# Editing a minibinder against a peptidyl-prolyl isomerase

Target, a peptidyl-prolyl cis-trans isomerase from Acetobacteraceae: MTSRFKLTPYLLAAGMAVSLAACGSHKEAEPELTPAQQMDKLRSQPGVTVLKDGLAYKVLKSGPKDGEQPRPGDVMMLIYEGRLPDGSIFDSSEQHGDGAYMQMPLQGLVKGWMEALPMMHVGDTWMLYVPPELGYGHKAMGIIPADSPLIFRIQLLGVDHAH

Starting binder, 75 residues: EFSFYYYAILFYKYLNPIKGMSEEERKEKLREAYRAIKKKLEELEAAGDDSEETREMRSFLEFMKKMMEEKGVDV

This is the structural model for those sequences.
């Protein structure tokens, strides 16, 4: 009974925003976006799935449907890159060399990762859009400003179930 | 400001060799991440904190110590 509601209102709201931008007396350059506006922009991209808590993802590549899924405590083999909305890279598996992967337990990671990784299958590549409340929240961490949305590209290469 | 998750990812970052970083510097970065979490855990436990985050942090600190031992890194 409920199925497609979020897509329809979202498209209509986007259309209304476009009509505002079409007025010649308004500023044509967008002002600096707030964190909430940055997240809304990320969530509105084509192919993005938005979860109930506001976490969002886009599947770039699907591995086999029966591929292994990480469980809490498993060691994941993955390649990833973390960016801020301005495009700056704040973290990357690349620091270990070209084509290197990280071995990373599914443990102690930001809430957005702890939720998303169990949904992935080995062979998947996702874009993951993490709102601040599922990331570092109001805390500034290194080059990551307070209240930052986080953008991850995650390629899950393998899972090792430690005994 | 302290974030458990931030130091956890730093720990994972420094577990393996990094291009352009000496092994001595990398291992010291590992120790720094470990000590930051250990210090915060000690503060929380002294305050009587029994939250899920504190329990998660305790479990993670034990894991960190094991991984450092396996990599030959003393604390």
């Amino acid at each position: 009974m409920t199925s497609r509601f979020k897509l329809t209102p979202y498209l209509l709201a986007a259309g209304m925003a476009v009509s505002l931008a079409a007025c010649g007396s308004h500023k044509e350059a967008e002002p600096e976006l707030t964190p909430a506006q940055q997240m809304d922009k990320l969530r509105s991209q084509p192919g993005v799935t938005v979860l109930k808590d506001g976490l969002a993802y886009k599947v770039l590549k699907s591995g086999p449907k029966d591929g292994e899924q990480p469980r809490p405590g498993d060691v994941m083999m993955l390649i990833y890159e973390g960016r801020l909305p301005d495009g700056s890279i704040f973290d990357s598996s690349e620091q270990h060399g070209d084509g290197a992967y990280m071995q990373m337990p599914l443990q102690g990671l930001v809430k957005g990762w702890m939720e998303a990784l169990p949904m992935m299958h080995v062979g998947d590549t996702w874009m993951l859009y993490v709102p601040p409340e599922l990331g570092y929240g109001h805390k500034a961490m290194g080059i990551i400003p307070a209240d930052s949305p986080l953008i991850f590209r995650i390629q899950l290469l393998g899972v090792d179930h430690a005994h | 400001e302290f974030s458990f998750y931030y130091y956890a990812i730093l720990f994972y970052k420094y577990l393996n060799p990094i291009k352009g970083m000496s092994e001595e510097e990398r291992k010291e970065k590992l120790r720094e991440a470990y000590r930051a979490i250990k210090k915060k855990l000690e503060e929380l436990e002294a305050a009587g904190d029994d939250s899920e985050e504190t329990r998660e942090m305790r479990s993670f600190l034990e894991f960190m110590k094991k991984m450092m031992e396996e990599k030959g890194v003393d604390v």

The binder's first helix lies along a largely hydrophobic target surface that includes Met104, Leu109, Tyr136 and Met141. The following loop reaches target residues Gln95 to Gly97, and the third helix meets Pro105 and Gln107. Below, residues numbered 80 or higher belong to the target and the rest to the binder.

All structures and outcomes here are computed predictions, with no experiment behind them. Each variant is compared with the baseline, the best design up to that point.

## Ile9Met

Ile9, in the first helix, rests against target Met104. With methionine, predicted affinity rises, and this variant becomes the baseline. Met9 reaches Asp91 and Tyr136, and binder Tyr6 picks up Ile144. A longer, unbranched side chain probably fits further into the site.

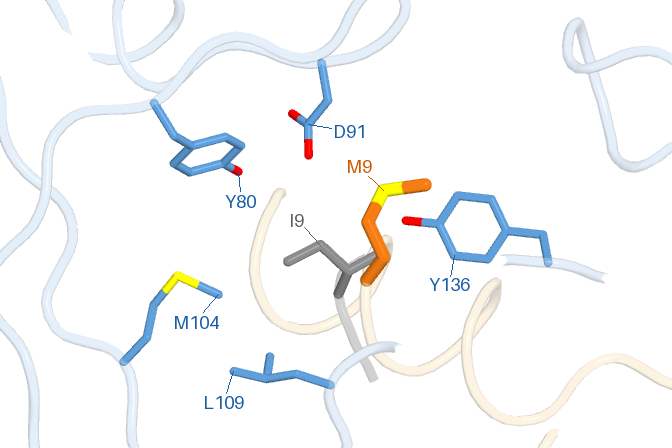
Ile9Met near target Asp91, Met104 and Tyr136, with the old side chain gray, the new one orange and target residues blue. Dashes in these pictures mark polar contacts in a single prediction; the text follows the consensus of the predictions, so the two can differ.

## Lys13Thr and Ile18Gly

Lys13 in the first helix touches target Gln95, and loop residue Ile18 touches His96. The pair is predicted to be very harmful, leaving no reliable binding arrangement. Both edits shorten side chains, and glycine may loosen the loop, but their effects cannot be separated.

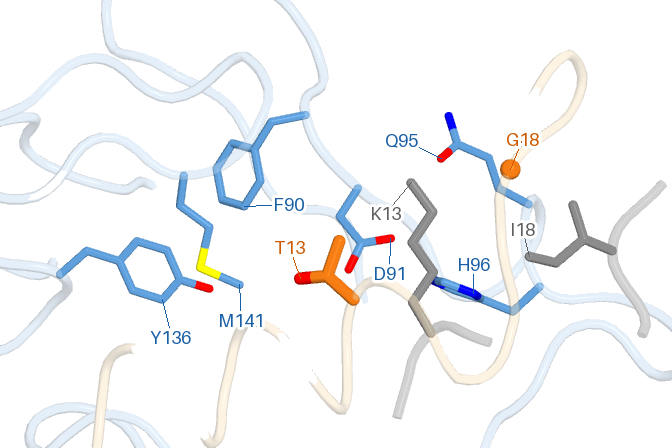
Lys13Thr and Ile18Gly near target Gln95 and His96.

## Glu1Asp and Tyr6Leu

Terminal Glu1 lies against target Lys139, while Tyr6 covers Tyr136, Met141 and Ile144. The modelled interaction gets much weaker. The binder shifts, Asp1 has no lasting contact, and Leu6 keeps only Met141. Losing the ring is a plausible cause, though either edit could contribute.

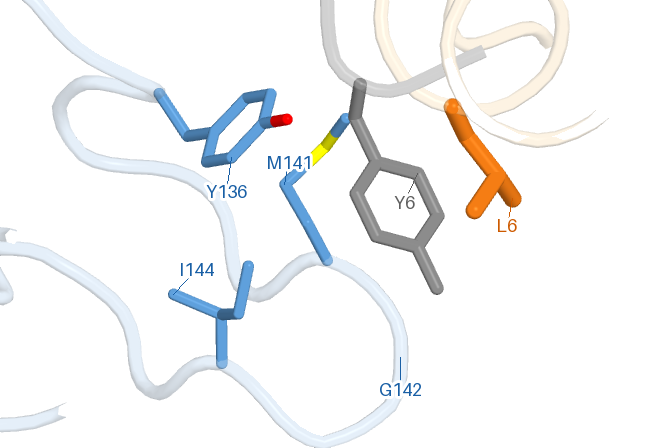
Tyr6Leu near target Tyr136, Met141 and Ile144.

## Tyr5Asp

Tyr5, at the start of the first helix, spans target Gly108 to Lys111 and Tyr136. Predicted affinity falls sharply with aspartate, and the binder's placement becomes uncertain. A charged group is probably costly beside hydrophobic Leu109 and Val110.

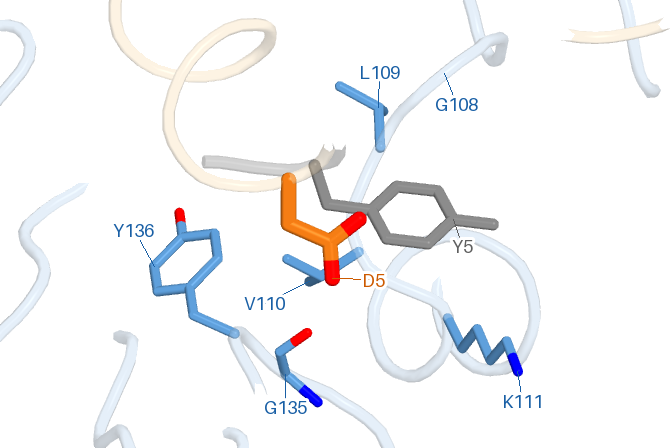
Tyr5Asp laid onto the baseline pose, near target Leu109, Val110 and Tyr136.

## Lys13Glu

This edit reverses the charge of the binder lysine beside target Gln95. It is predicted to be very harmful. Glu13 hydrogen-bonds to Gln95 but sits close to Asp91, and repulsion between the acids likely outweighs that bond.

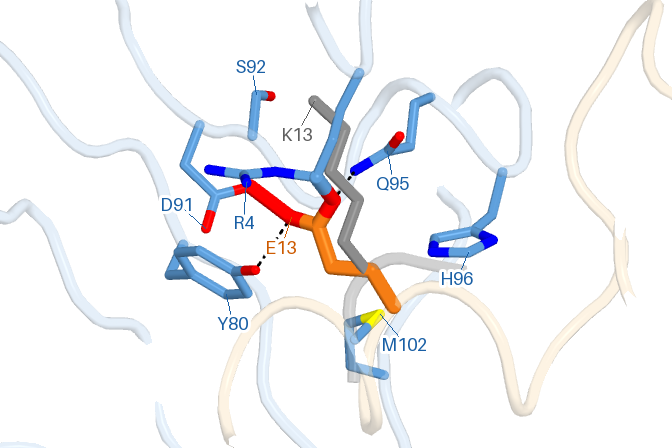
Lys13Glu near target Asp91 and Gln95.

## Tyr6Phe

Phenylalanine removes just the hydroxyl from the ring touching target Tyr136, Met141 and Ile144. The modelled interaction gets weaker. Phe6 keeps Tyr136 and Met141 but loses Ile144, suggesting that tyrosine's full length fits best.

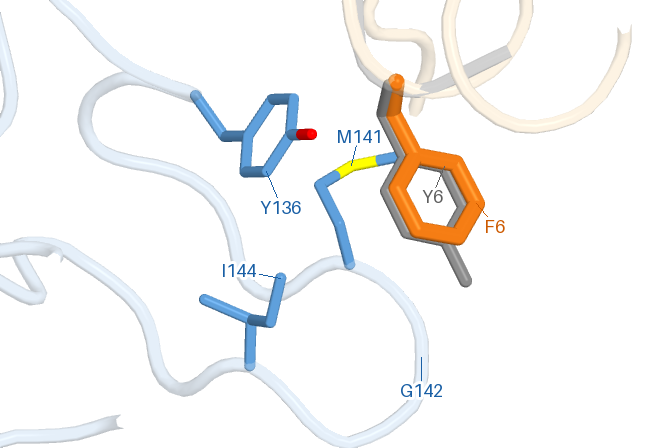
Tyr6Phe near target Tyr136, Met141 and Ile144.

## Tyr6Leu and Lys13Arg

These edits replace the ring on target Tyr136, Met141 and Ile144 and the lysine on Gln95. Predicted affinity falls steeply. Arg13 retains Gln95 and adds a backbone hydrogen bond to His96, whereas Leu6 only grazes Tyr136 and Met141. The lost ring is again a suspect, though arginine is not tested alone.

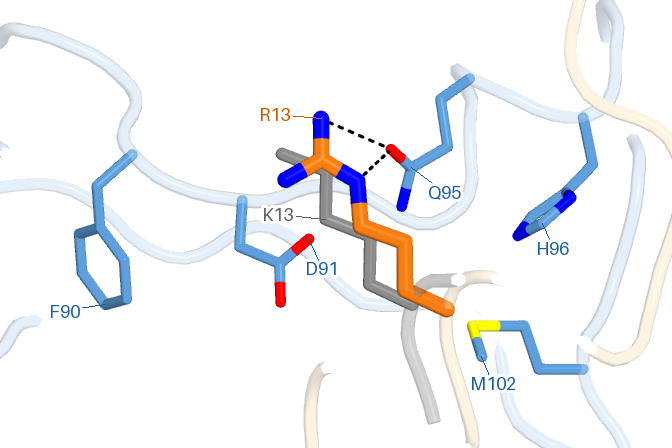
Lys13Arg near target Asp91, Gln95 and His96.

## Phe60Tyr

Phe60, in the third helix, leans on target Gln107 and Gly108. Adding a hydroxyl is predicted to be harmful. Tyr60 touches the same residues while contacts along the first helix rearrange, so there is no clear local explanation.

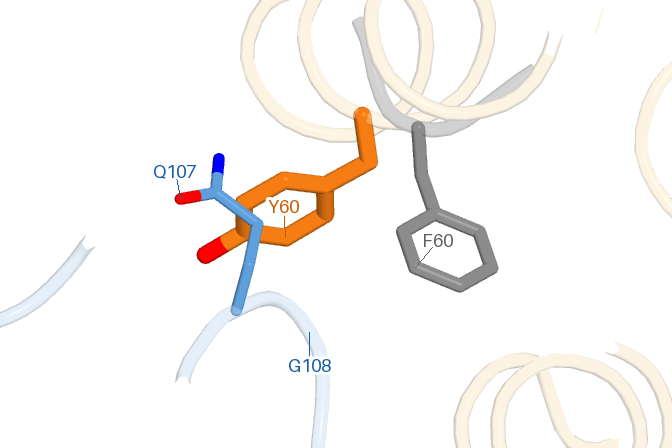
Phe60Tyr near target Gln107 and Gly108.

## Tyr7Ile

Tyr7, in the first helix, only brushes target Met141. Isoleucine leaves predicted affinity about level, and the baseline stays. Ile7 makes no persistent contact, which suggests that this position contributes little.

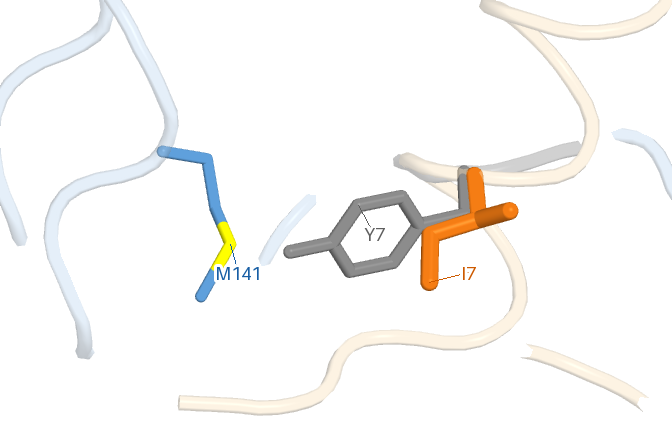
Tyr7Ile near target Met141.

## Ser3His and Tyr5Phe

Ser3, just before the first helix, touches target Met141, and Tyr5 spans Gly108 to Lys111 and Tyr136. Together the edits make the modelled interaction much weaker. His3 adds Lys139 and a hydrogen bond to the Tyr136 backbone, and Phe5 keeps the tyrosine's partners. Binder Tyr6 and Met9 lose contacts, perhaps because the helix is nudged, but neither edit can be singled out.

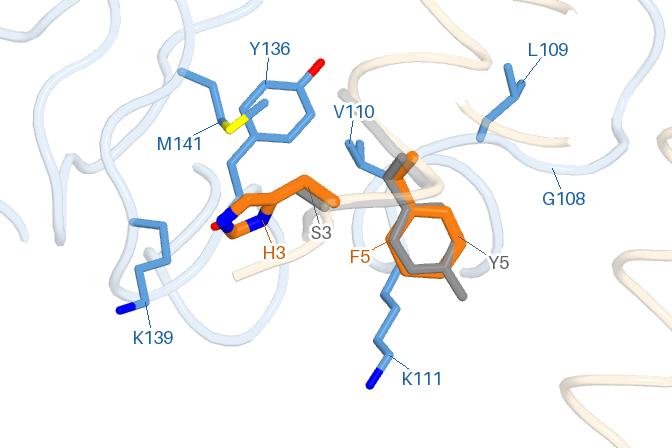
Ser3His and Tyr5Phe near target Leu109, Tyr136, Lys139 and Met141.

## Lys19Glu

Loop residue Lys19 forms a salt bridge with target Asp98, touches Gln95 and Gly97, and shares a backbone hydrogen bond with Gln95. Glutamate is predicted to be very harmful. The backbone bond survives but the salt bridge goes, pointing to a need for positive charge here.

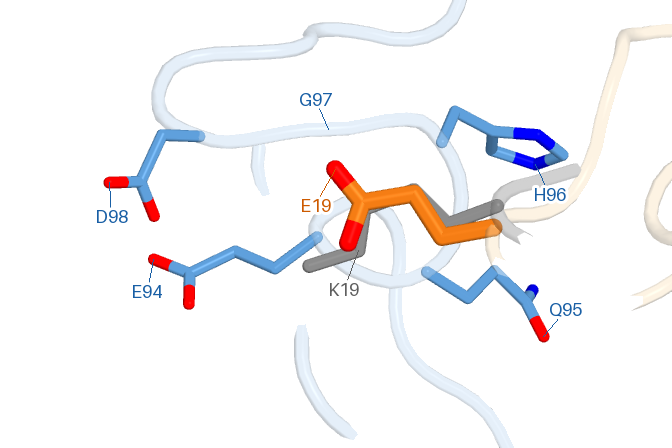
Lys19Glu near target Gln95, Gly97 and Asp98.

## Tyr14Ala and Asn16Gln

Tyr14, in the first helix, has no regular target partner, and Asn16 in the next loop touches His96. Predicted affinity rises greatly, and both edits enter the baseline. Ala14 stays off the interface. Gln16 adds Met102 and hydrogen-bonds to the backbone of Tyr101 and Gln103, while binder Met9 now meets Met104 and Trp113. Glutamine's extra methylene plausibly brings its amide within reach, though this pair alone cannot assign credit.

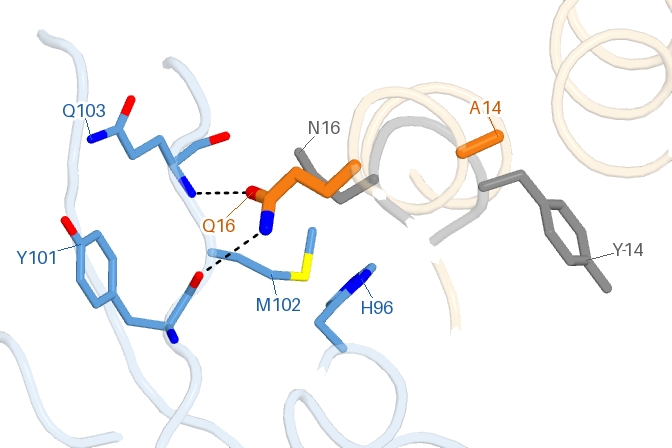
Tyr14Ala and Asn16Gln, with target His96, Tyr101, Met102 and Gln103.

## Tyr12Leu and Lys19Glu

Tyr12, in the first helix, contacts target Met104, Pro105 and Leu109 and hydrogen-bonds to the Gln107 backbone. Lys19 pairs with Asp98. The modelled interaction gets far weaker. Leu12 keeps only Pro105, and the salt bridge disappears. Lys19Glu was already damaging alone, so the cost of Tyr12Leu is uncertain.

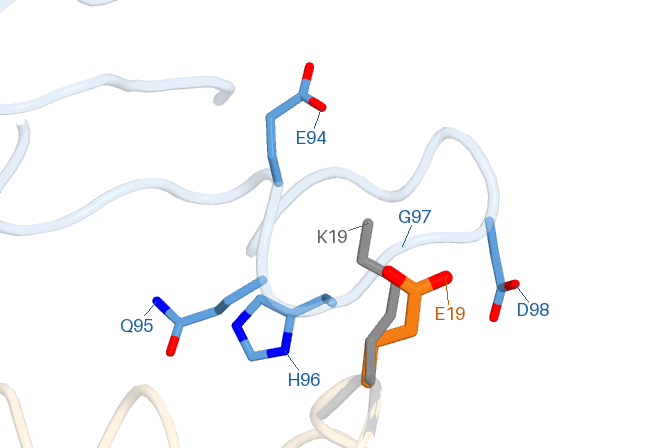
Lys19Glu near target Gln95 and Asp98.

## Gln16Asn

Gln16 touches target His96 and Met102 and bonds to the Tyr101 and Gln103 backbone. With asparagine restored and Ala14 retained, predicted affinity falls sharply. Asn16 loses those bonds and scarcely reaches His96. This isolates position 16 and supports glutamine's length as the main source of the earlier gain.

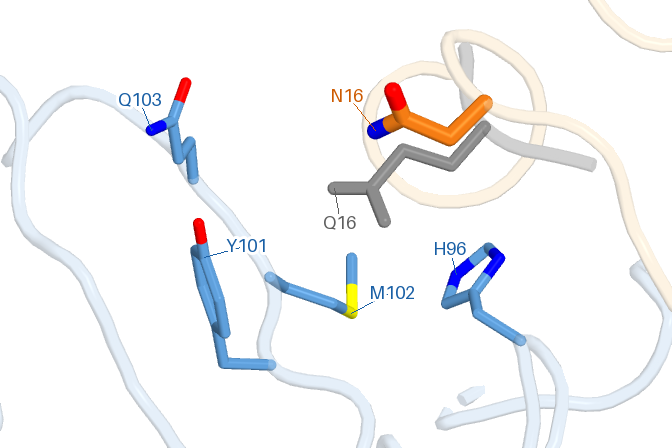
Gln16Asn near target His96, Tyr101, Met102 and Gln103.

## Tyr5Pro and Ile18Pro

In this baseline, Tyr5 lies on target Gly108, Leu109 and Val110, and Ile18 on His96. The pair is predicted to be harmless but no improvement, so the baseline stands. Pro5 meets Leu109, Val110 and Tyr136, and Pro18 meets Gln95 and His96, while binder Lys13 loses Gln95 and Met102. The edits could each be neutral or could cancel out.

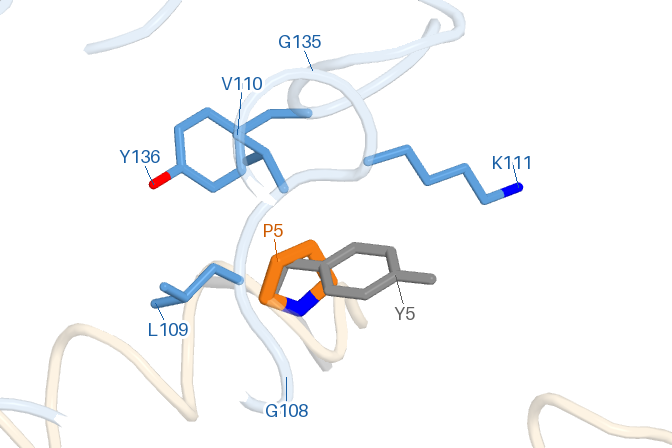
Tyr5Pro near target Leu109, Val110 and Tyr136.

## Glu1Trp

Glu1 sits against target Lys139. With tryptophan, the modelled interaction gets much weaker. Trp1 hardly reaches the lysine, and binder Phe2 loses its backbone hydrogen bond to it. The acid may help hold the terminus beside this positive charge.

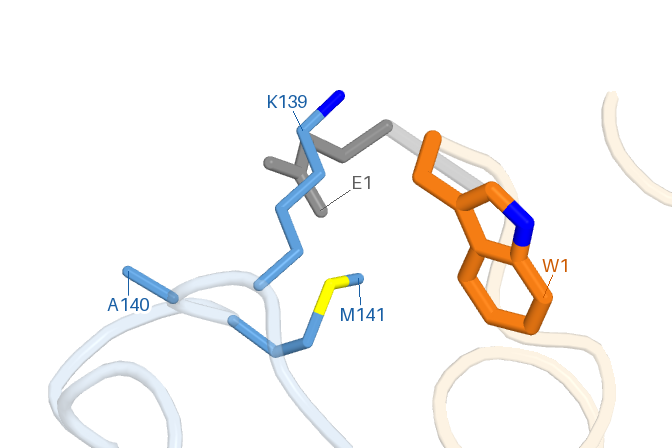
Glu1Trp near target Lys139 and Met141.

## Tyr5Pro

Proline alone now replaces the tyrosine on target Gly108, Leu109 and Val110. The edit is predicted to be helpful and joins the baseline. Pro5 nestles against Leu109, Val110 and Tyr136. Proline often suits a helix's first turn and may steady it here. The result also suggests that Ile18Pro offset this gain in the paired variant.

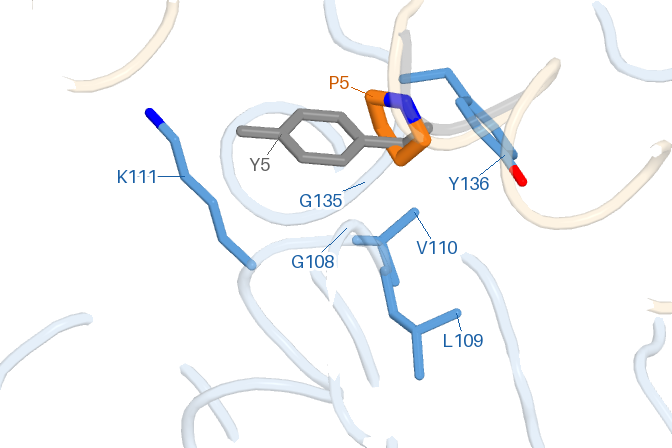
Tyr5Pro near target Gly108, Leu109, Val110 and Tyr136.

## Pro5Ile

Isoleucine takes the place of the proline touching target Leu109, Val110 and Tyr136. Predicted affinity falls a long way. Ile5 has the same partners, although binder Met9 loses Trp113. Hydrophobicity alone seems insufficient, and proline's shape or backbone restraint may position the helix better.

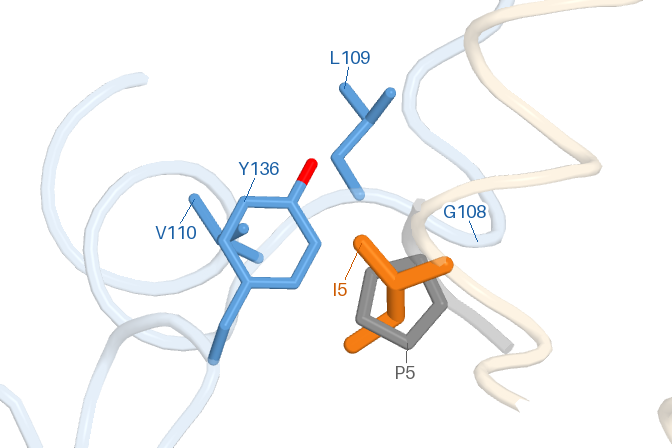
Pro5Ile near target Leu109, Val110 and Tyr136.

## Phe4Thr

Phe4, in the first helix, rests on target Gly108. Threonine is predicted to be harmful. Thr4 makes no lasting contact, and binder Pro5 loses Tyr136. A broad ring probably covers the exposed glycine backbone better than a small polar group does.

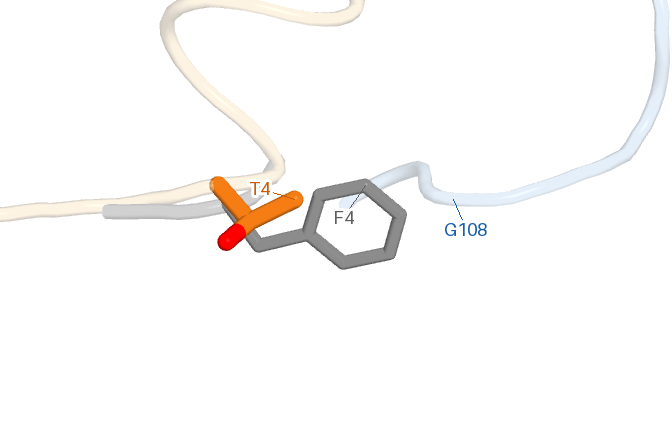
Phe4Thr near target Gly108.

## The resulting design

The best design carries Tyr5Pro, Ile9Met, Tyr14Ala and Asn16Gln. Its interface is modelled with confidence, and its predicted affinity is far above that of the starting binder.

Final binder: EFSFPYYAMLFYKALQPIKGMSEEERKEKLREAYRAIKKKLEELEAAGDDSEETREMRSFLEFMKKMMEEKGVDV

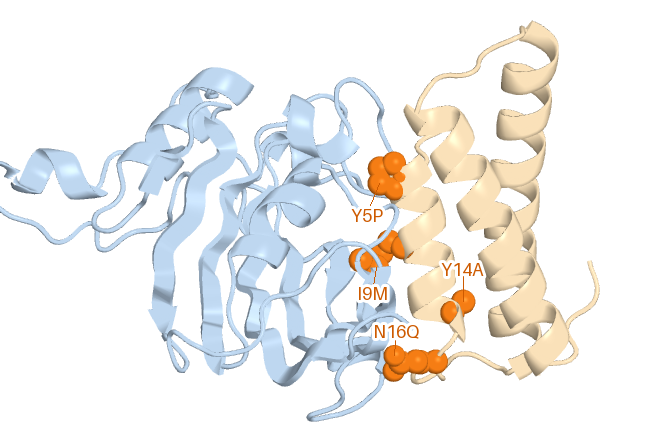
The final complex, with the target pale blue, the binder pale orange and side chains that differ from the start as orange spheres.

## What this target wants from a binder

Along the binder's first helix, the predictions favor closely fitted, mostly hydrophobic side chains: Phe4 over target Gly108, Pro5 against Leu109 and Val110, Tyr6 on Tyr136 and Met141, and flexible Met9 reaching Met104 and Trp113. Tyr12 contributes both packing and a hydrogen bond to the Gln107 backbone, though it is never edited alone. Position 7 tolerates isoleucine, and position 14 accommodates alanine.

Around that core, they favor Gln16, long enough to bond to the target's Tyr101 and Gln103 backbone, and matched charges. Lys13 and Lys19 form salt bridges with target Asp91 and Asp98 in the final model, and Glu1 sits by Lys139.

The predictions argue against acids at binder positions 5, 13 and 19, tryptophan at 1, threonine at 4 and isoleucine at 5. Even the conservative edits Tyr6Phe, Gln16Asn and Phe60Tyr weaken the modelled interaction, so exact length and shape appear to matter as much as chemical class.